# An antibody meets a UPF0033 domain

One tyrosine stands out on our target, a UPF0033 domain-containing protein. It sits on a strand just ahead of three acidic residues, offering an aromatic ring in charged surroundings. Our binder is an antibody Fv. Every structure we discuss comes from a model, and every effect on binding is computed from those structures rather than measured.

Here is the target: MLKRKRVLSLANKVVDARGRSCPEPVMMTKVALETSSPPIEVLVDNEVAKENVTRFAKSKGFQVKVTEYDEEFKLEIV

And here is the starting antibody: VH: EVQLVQSGAEVKKPGASVKVSCKASGYTFTDYRMSWVRQAPGQRLEWMGYIYPYSGGTKYNEKFTGRVTITRDTSASTAYMELSSLRSEDTAVYYCARALHPYSIYFSRDLAYWGQGTLVTVSS VL: DIQMTQSPSSLSASVGDRVTITCRASQDINNMLNWYQQKPGKAPKLLLYYASNLQSGVPSRFSGSGSGTDYTLTISSLQPEDFATYFCQQTYKKPYTFGGGTKVEIK

Structure prediction before any mutation:
Amino acid sequence: MLKRKRVLSLANKVVDARGRSCPEPVMMTKVALETSSPPIEVLVDNEVAKENVTRFAKSKGFQVKVTEYDEEFKLEIV
Amino acid sequence: EVQLVQSGAEVKKPGASVKVSCKASGYTFTDYRMSWVRQAPGQRLEWMGYIYPYSGGTKYNEKFTGRVTITRDTSASTAYMELSSLRSEDTAVYYCARALHPYSIYFSRDLAYWGQGTLVTVSS
Amino acid sequence: DIQMTQSPSSLSASVGDRVTITCRASQDINNMLNWYQQKPGKAPKLLLYYASNLQSGVPSRFSGSGSGTDYTLTISSLQPEDFATYFCQQTYKKPYTFGGGTKVEIK
């Protein structure tokens, strides 16, 4: 399924918010969207952060693809 | 060039605590998850938990929740594992190990670089 | 917890032999399976990740295959330096459990 070179990020920016508490994941995403163009990847490690970052990005007009793996989430904001 | 250098062997009595250090060099410490794994004599490896060094957030094997605390000092590029209420069955070699990739949800658990190990002996 | 069962627990083989070690998970782990080599008194060394991806610096005689619950490490032509214990580890679901190991002895 996944090859080494296919797992490297193609995003302009990767925001690693894993281990962060509310509201940091959303705040970090907001800063990233203000300073970089999509595609932007955001990494979070809980469902609440995944839902909050997704809702925030969609409210700003972006699309979000969510990939989940063992309570970690990759949010690709395009 | 990646190196993980652990603190020396320790002998402890039951009920005591031990804190093992793991000093990292040759890479950006805060970019990579650091895991702790132990191996009792003649036994399989056992994952204890990890830390995201940037944020300080941790995840633990539930077997050790309540007894293990993983921390870091980012200014010293050093991770720590403290195990409390030691028992004789905690006698093991304790390893720190760095993730393969910094930003993958798939490959940031694969343990690409290992410390030399720290023997902790718990004896009555 | 996902249980990892390795077989055989030990084997003896001659230099040049093809060696196969198996690892079975108690549930589908979606190729999230690593292989490590450990020599006496040393830390483990990552050989393969994601079932079949060869780690940098690992000789091409090592290969991995499998899917679902059943995974295989193959050494195509055993060398004297391959005397070691080999462990699988699943990384699919916490806690990330290891197999019991396979000790490879050179005849």

HC and LC mark the antibody's heavy and light chains; residues with neither label are the target's. Numbering runs sequentially along each chain. Each round mutates the parent sequence, our best design so far.

## Round 1

We begin with HC Arg33 to Thr and HC Ser55 to Asp, and predicted affinity decreases sharply. In the parent sequence, the arginine forms a salt bridge with target Glu72, while the serine hydrogen-bonds to the Arg18 backbone. Threonine cannot supply that charge, but the variant has no reliable placement, so the cause remains uncertain.

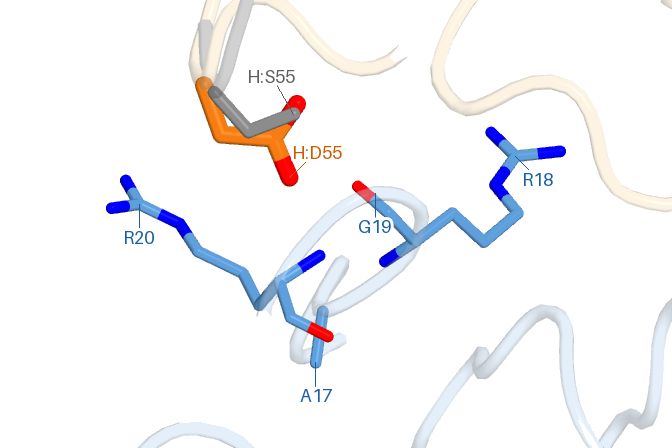
HC Ser55 to Asp, overlaid on the parent's pose near target Arg18, Gly19 and Arg20, with the old side chain gray, the new orange and the target blue. Throughout, dashed lines are the polar contacts of just the one model drawn; only those that persist from model to model count as bonds in the text.

## Round 2

HC Tyr54 to Asp with HC Ile105 to Val gives a predicted loss. The tyrosine lies against target Arg20, which aspartate hardly reaches. The isoleucine, in CDR-H3, spans Thr67, Tyr69, Glu72, Phe73 and Lys74; valine keeps only Tyr69. Both smaller side chains probably give up useful packing.

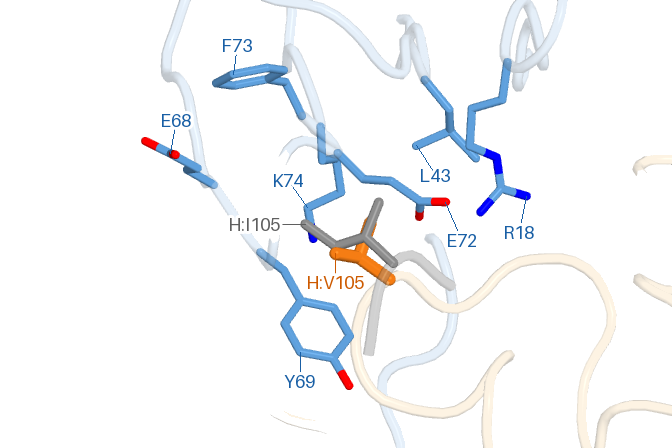
HC Ile105 to Val among target Tyr69, Glu72, Phe73 and Lys74.

## Round 3

Now take HC Arg33 to Leu and LC Thr91 to Trp. The predicted loss is large. Leucine cannot pair with Glu72, and tryptophan may crowd the spot where the threonine's backbone hydrogen-bonds to Tyr69. Without a trustworthy pose, both explanations are inferences.

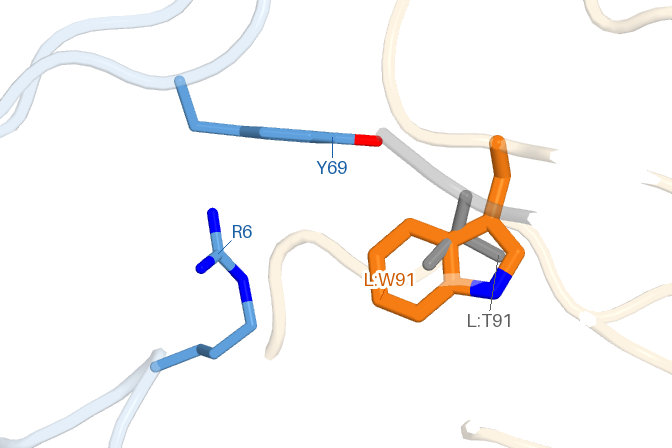
LC Thr91 to Trp beside target Arg6 and Tyr69.

## Round 4

With LC Asn31 to Tyr and LC Lys94 to Asn, predicted affinity decreases. The new tyrosine, at a previously unengaged position, only brushes the target's N-terminus. Replacing the lysine keeps a backbone hydrogen bond but removes salt bridges to Asp70 and Glu71, suggesting that this acidic loop prefers a positive partner.

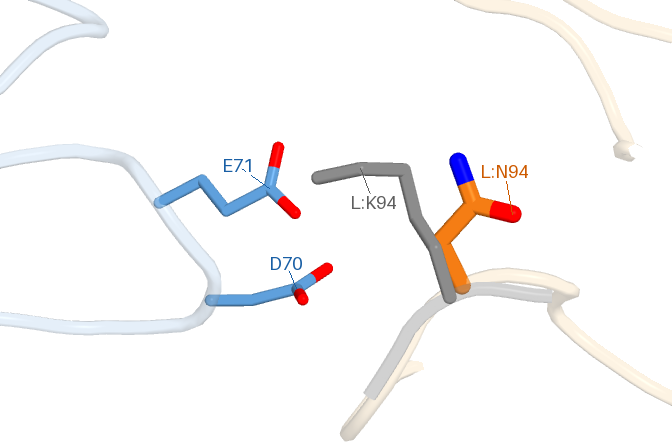
LC Lys94 to Asn facing target Asp70 and Glu71.

## Round 5

Next come HC Tyr54 to Glu and HC Arg109 to Phe, for a predicted loss. Glutamate merely grazes Arg20, where the ring rested. The arginine leans on Tyr69, hydrogen-bonds to its backbone and pairs with Glu72; phenylalanine lacks that polar chemistry and finds no lasting contact.

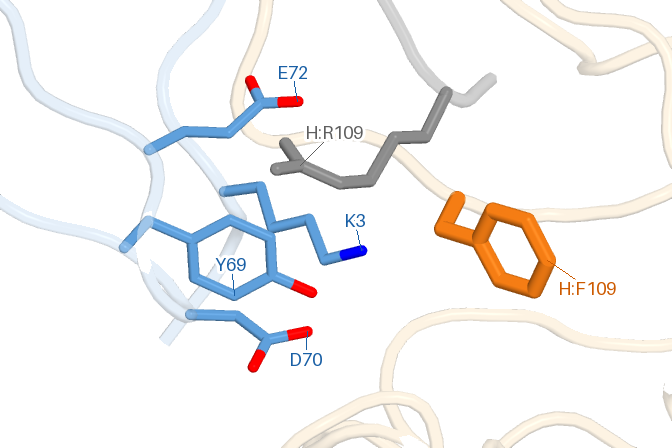
HC Arg109 to Phe near target Tyr69, Asp70 and Glu72.

## Round 6

We combine HC Tyr52 to Met, HC Gly57 to Ala, HC Ser108 to Tyr and LC Asn30 to Leu. Predicted affinity decreases steeply. In the parent sequence, HC Tyr52 covers Arg18 and Gly19 and hydrogen-bonds to Glu72, while HC Ser108 hydrogen-bonds to Arg18. The other two positions make little or no contact. Disturbing those bonds could explain the result, but the variant's placement is unresolved.

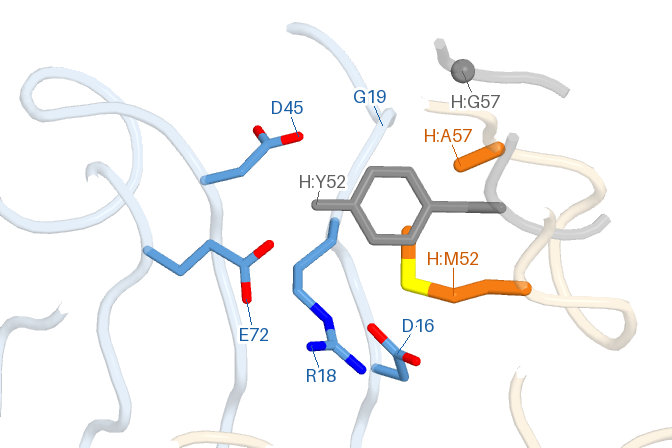
HC Tyr52 to Met and HC Gly57 to Ala around target Arg18, Gly19 and Glu72.

## Round 7

HC Tyr52 to Arg and HC Ser104 to Asn bring a large predicted loss. The original serine only skims Arg18, whereas the tyrosine lies against it. An arginine there might repel the target's own, though we have no dependable pose to check.

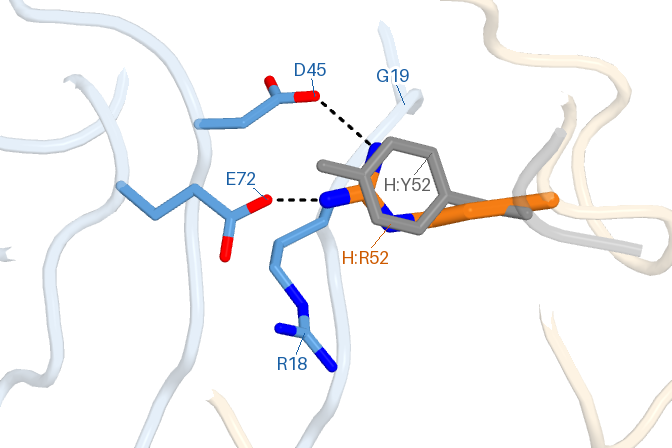
HC Tyr52 to Arg with target Arg18, Gly19, Asp45 and Glu72.

## Round 8

After LC Tyr49 to Ile and LC Lys93 to Gly, predicted affinity is essentially unchanged. Both original residues are peripheral: the framework tyrosine's faint contact with Arg4 disappears, and glycine brushes Asp70 much as lysine does. We keep the parent sequence, still our starting antibody.

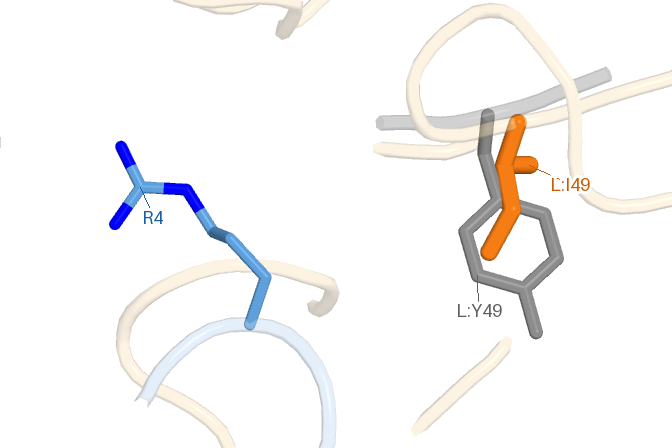
LC Tyr49 to Ile beside target Arg4.

## Round 9

Consider HC Tyr54 to Glu, HC Ser55 to Phe, HC Leu100 to Glu and HC Phe107 to Tyr. Together they produce a large predicted loss. The parent's tyrosine and serine hold the loop from Arg18 to Arg20, its phenylalanine meets Val7, and its leucine has no regular partner. A ring replacing serine may crowd that loop, but the modelled complex is too uncertain to say.

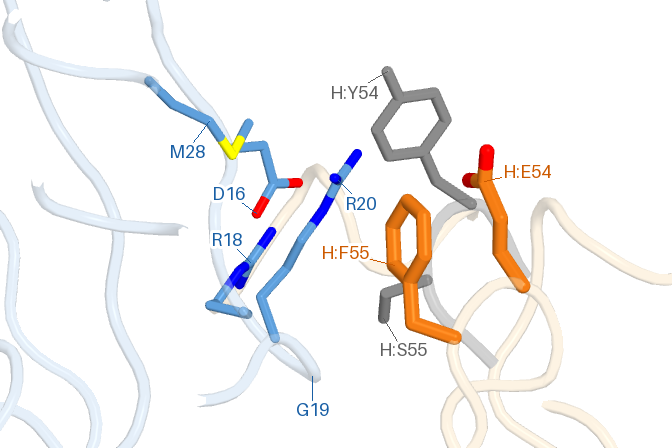
HC Ser55 to Phe and HC Tyr54 to Glu along target Arg18, Gly19 and Arg20.

## Round 10

With HC Tyr103 to Asn and LC Tyr50 to Pro, predicted affinity increases. Asparagine keeps the contact with Val14 but releases Asp16, and proline scarcely reaches Leu2, where tyrosine rested. Elsewhere, HC Ser55 gains a hydrogen bond to the Gly19 backbone. These contacts do not readily explain the result. Both mutations enter the parent sequence.

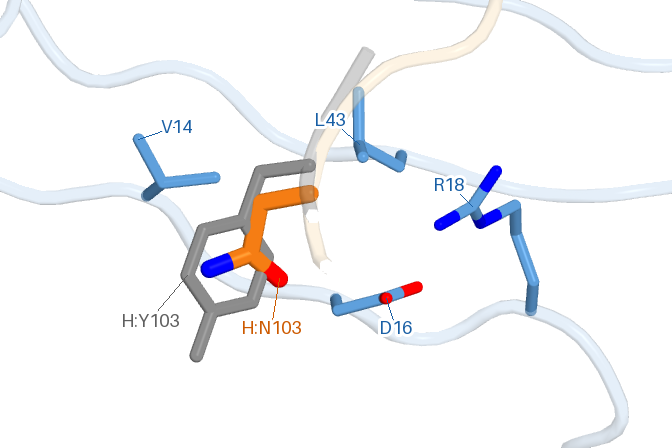
HC Tyr103 to Asn near target Val14 and Asp16.

## Round 11

LC Asn30 to Asp accompanies LC Pro50 to Tyr, a reversal, and we see a predicted gain. Where asparagine had no stable partner, aspartate forms salt bridges with Lys3 and Arg6. The restored tyrosine now lies against Lys5 and Arg6 and hydrogen-bonds to the latter's backbone. Complementary charge and broader packing may both suit this basic segment. We carry both mutations forward.

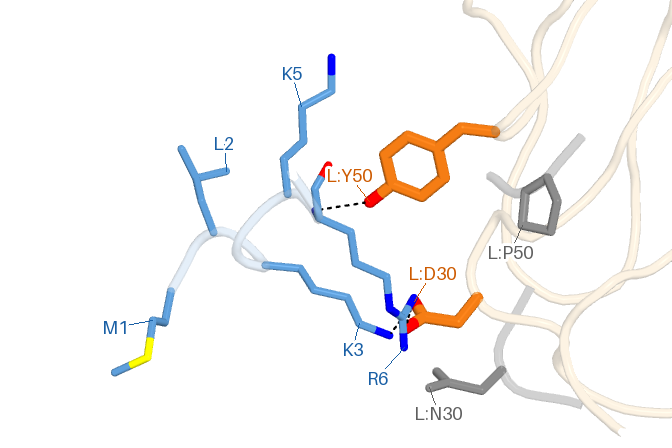
LC Asn30 to Asp and LC Pro50 to Tyr beside target Lys3, Lys5 and Arg6.

## Round 12

We try HC Ser55 to Asn, HC Asn103 to Glu, HC Ile105 to Glu and LC Asp30 to Glu. Predicted affinity decreases greatly, and the pose shifts. HC Glu105 leaves the isoleucine's patch around Tyr69 and Phe73 to pair with Arg6. HC Glu103 trades Val14 for a salt bridge with Arg18, but approaches the like-charged Glu72. LC Glu30 retains only Lys3, and HC Asn55 bonds to the backbone of Arg18 instead of Gly19. New salt bridges apparently cannot offset the disruption.

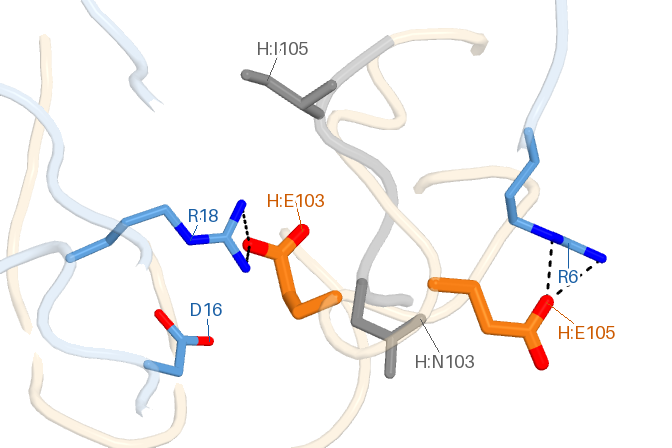
HC Ile105 to Glu and HC Asn103 to Glu near target Arg6, Asp16 and Arg18, with the parent overlaid on the new pose.

## Round 13

HC Ser104 to Asp, HC Tyr106 to Ile, HC Asp110 to Ile and LC Asn31 to Asp yield a predicted gain. HC Asp104 exchanges a backbone hydrogen bond to Arg18 for a salt bridge with Arg6 and contact with Leu8. LC Asp31 newly pairs with Lys5. HC Ile106 preserves the packing against Arg6 and Tyr69, while HC position 110 stays unengaged. Matching the basic segment's charge is a plausible reason, and all four mutations stay.

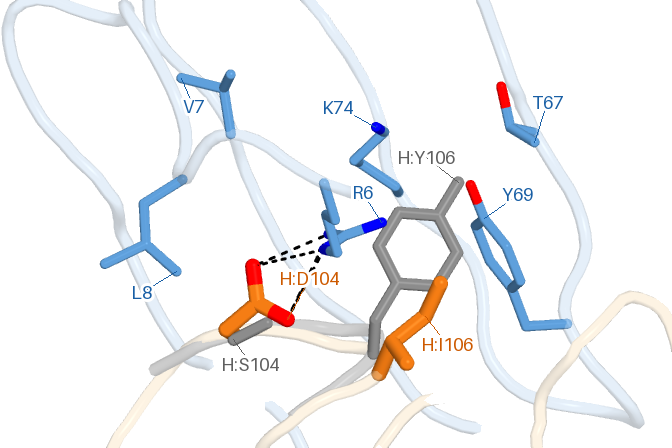
HC Tyr106 to Ile and HC Ser104 to Asp among target Arg6, Leu8 and Tyr69.

## Round 14

For HC Tyr54 to Gln with HC Arg109 to Trp, the predicted loss is large. Glutamine keeps little of the ring's contact with Arg20. Tryptophan still meets Tyr69, but loses arginine's hydrogen bond to that backbone and its bridge to Glu72. Bulk alone seems a poor substitute.

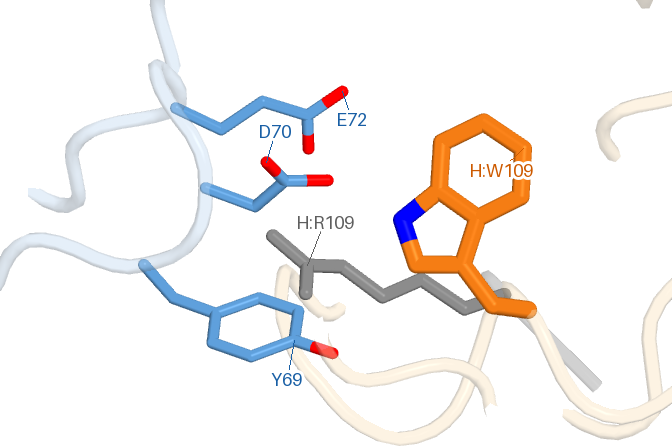
HC Arg109 to Trp beside target Tyr69, Asp70 and Glu72.

## Round 15

Take HC Lys59 to Arg and HC His101 to Arg: predicted affinity increases. The lysine only grazes Asp45, whereas HC Arg59 hydrogen-bonds to its backbone and pairs with Glu71. HC Arg101 largely gives up histidine's contact with Leu8. Elsewhere, LC Lys94 regains its bridge to Glu71. Fuller engagement of the acidic loop may be responsible, and we keep both mutations.

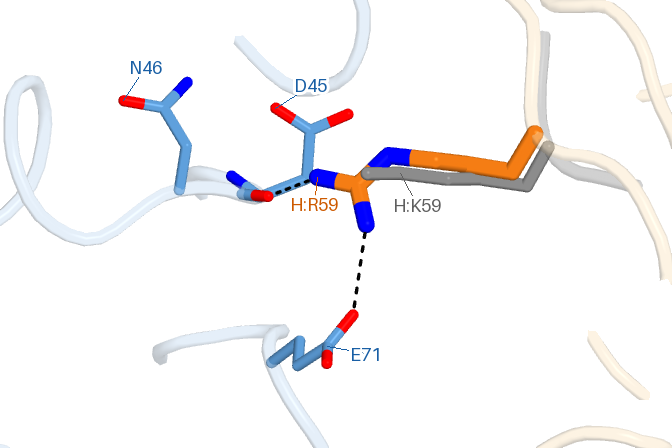
HC Lys59 to Arg near target Asp45, Asn46 and Glu71.

## What this target wants

Round 15 gives our best design, with a large predicted gain over the start. It carries HC Arg59, HC Arg101, HC Asn103, HC Asp104, HC Ile106, HC Ile110, LC Asp30 and LC Asp31.

Here is its sequence: VH: EVQLVQSGAEVKKPGASVKVSCKASGYTFTDYRMSWVRQAPGQRLEWMGYIYPYSGGTRYNEKFTGRVTITRDTSASTAYMELSSLRSEDTAVYYCARALRPNDIIFSRILAYWGQGTLVTVSS VL: DIQMTQSPSSLSASVGDRVTITCRASQDIDDMLNWYQQKPGKAPKLLLYYASNLQSGVPSRFSGSGSGTDYTLTISSLQPEDFATYFCQQTYKKPYTFGGGTKVEIK

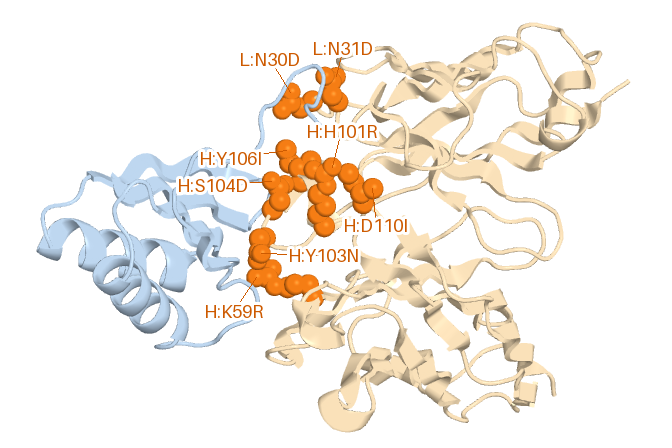
The final complex, with the target pale blue, the antibody pale orange and side chains that differ from the start as orange spheres.

Because mutations arrive together, individual preferences remain inferences. At the centre, the predictions favor hydrophobic side chains: HC Ile105 across the strands bearing Tyr69 and Phe73, HC Ile106 against Arg6 and Tyr69, and HC Phe107 against Leu8. Along the loop from Arg18 to Arg20, they favor the rings of HC Tyr52 and HC Tyr54, with small hydrogen-bonding partners at HC Ser55 and HC Ser108.

They also favor complementary charge. HC Arg33, HC Arg59, HC Arg109 and LC Lys94 meet the acidic run from Asp70 to Glu72. Aspartates suit the basic N-terminal segment: LC Asp31 pairs with Arg4 and Lys5, although the earlier bridges from LC Asp30 and HC Asp104 are not evident in the final model.

The predictions argue against neutralizing those positive residues, replacing the two CDR-H2 tyrosines, or shrinking or charging HC Ile105. On this target, added charge appears most useful where it leaves the central packing intact.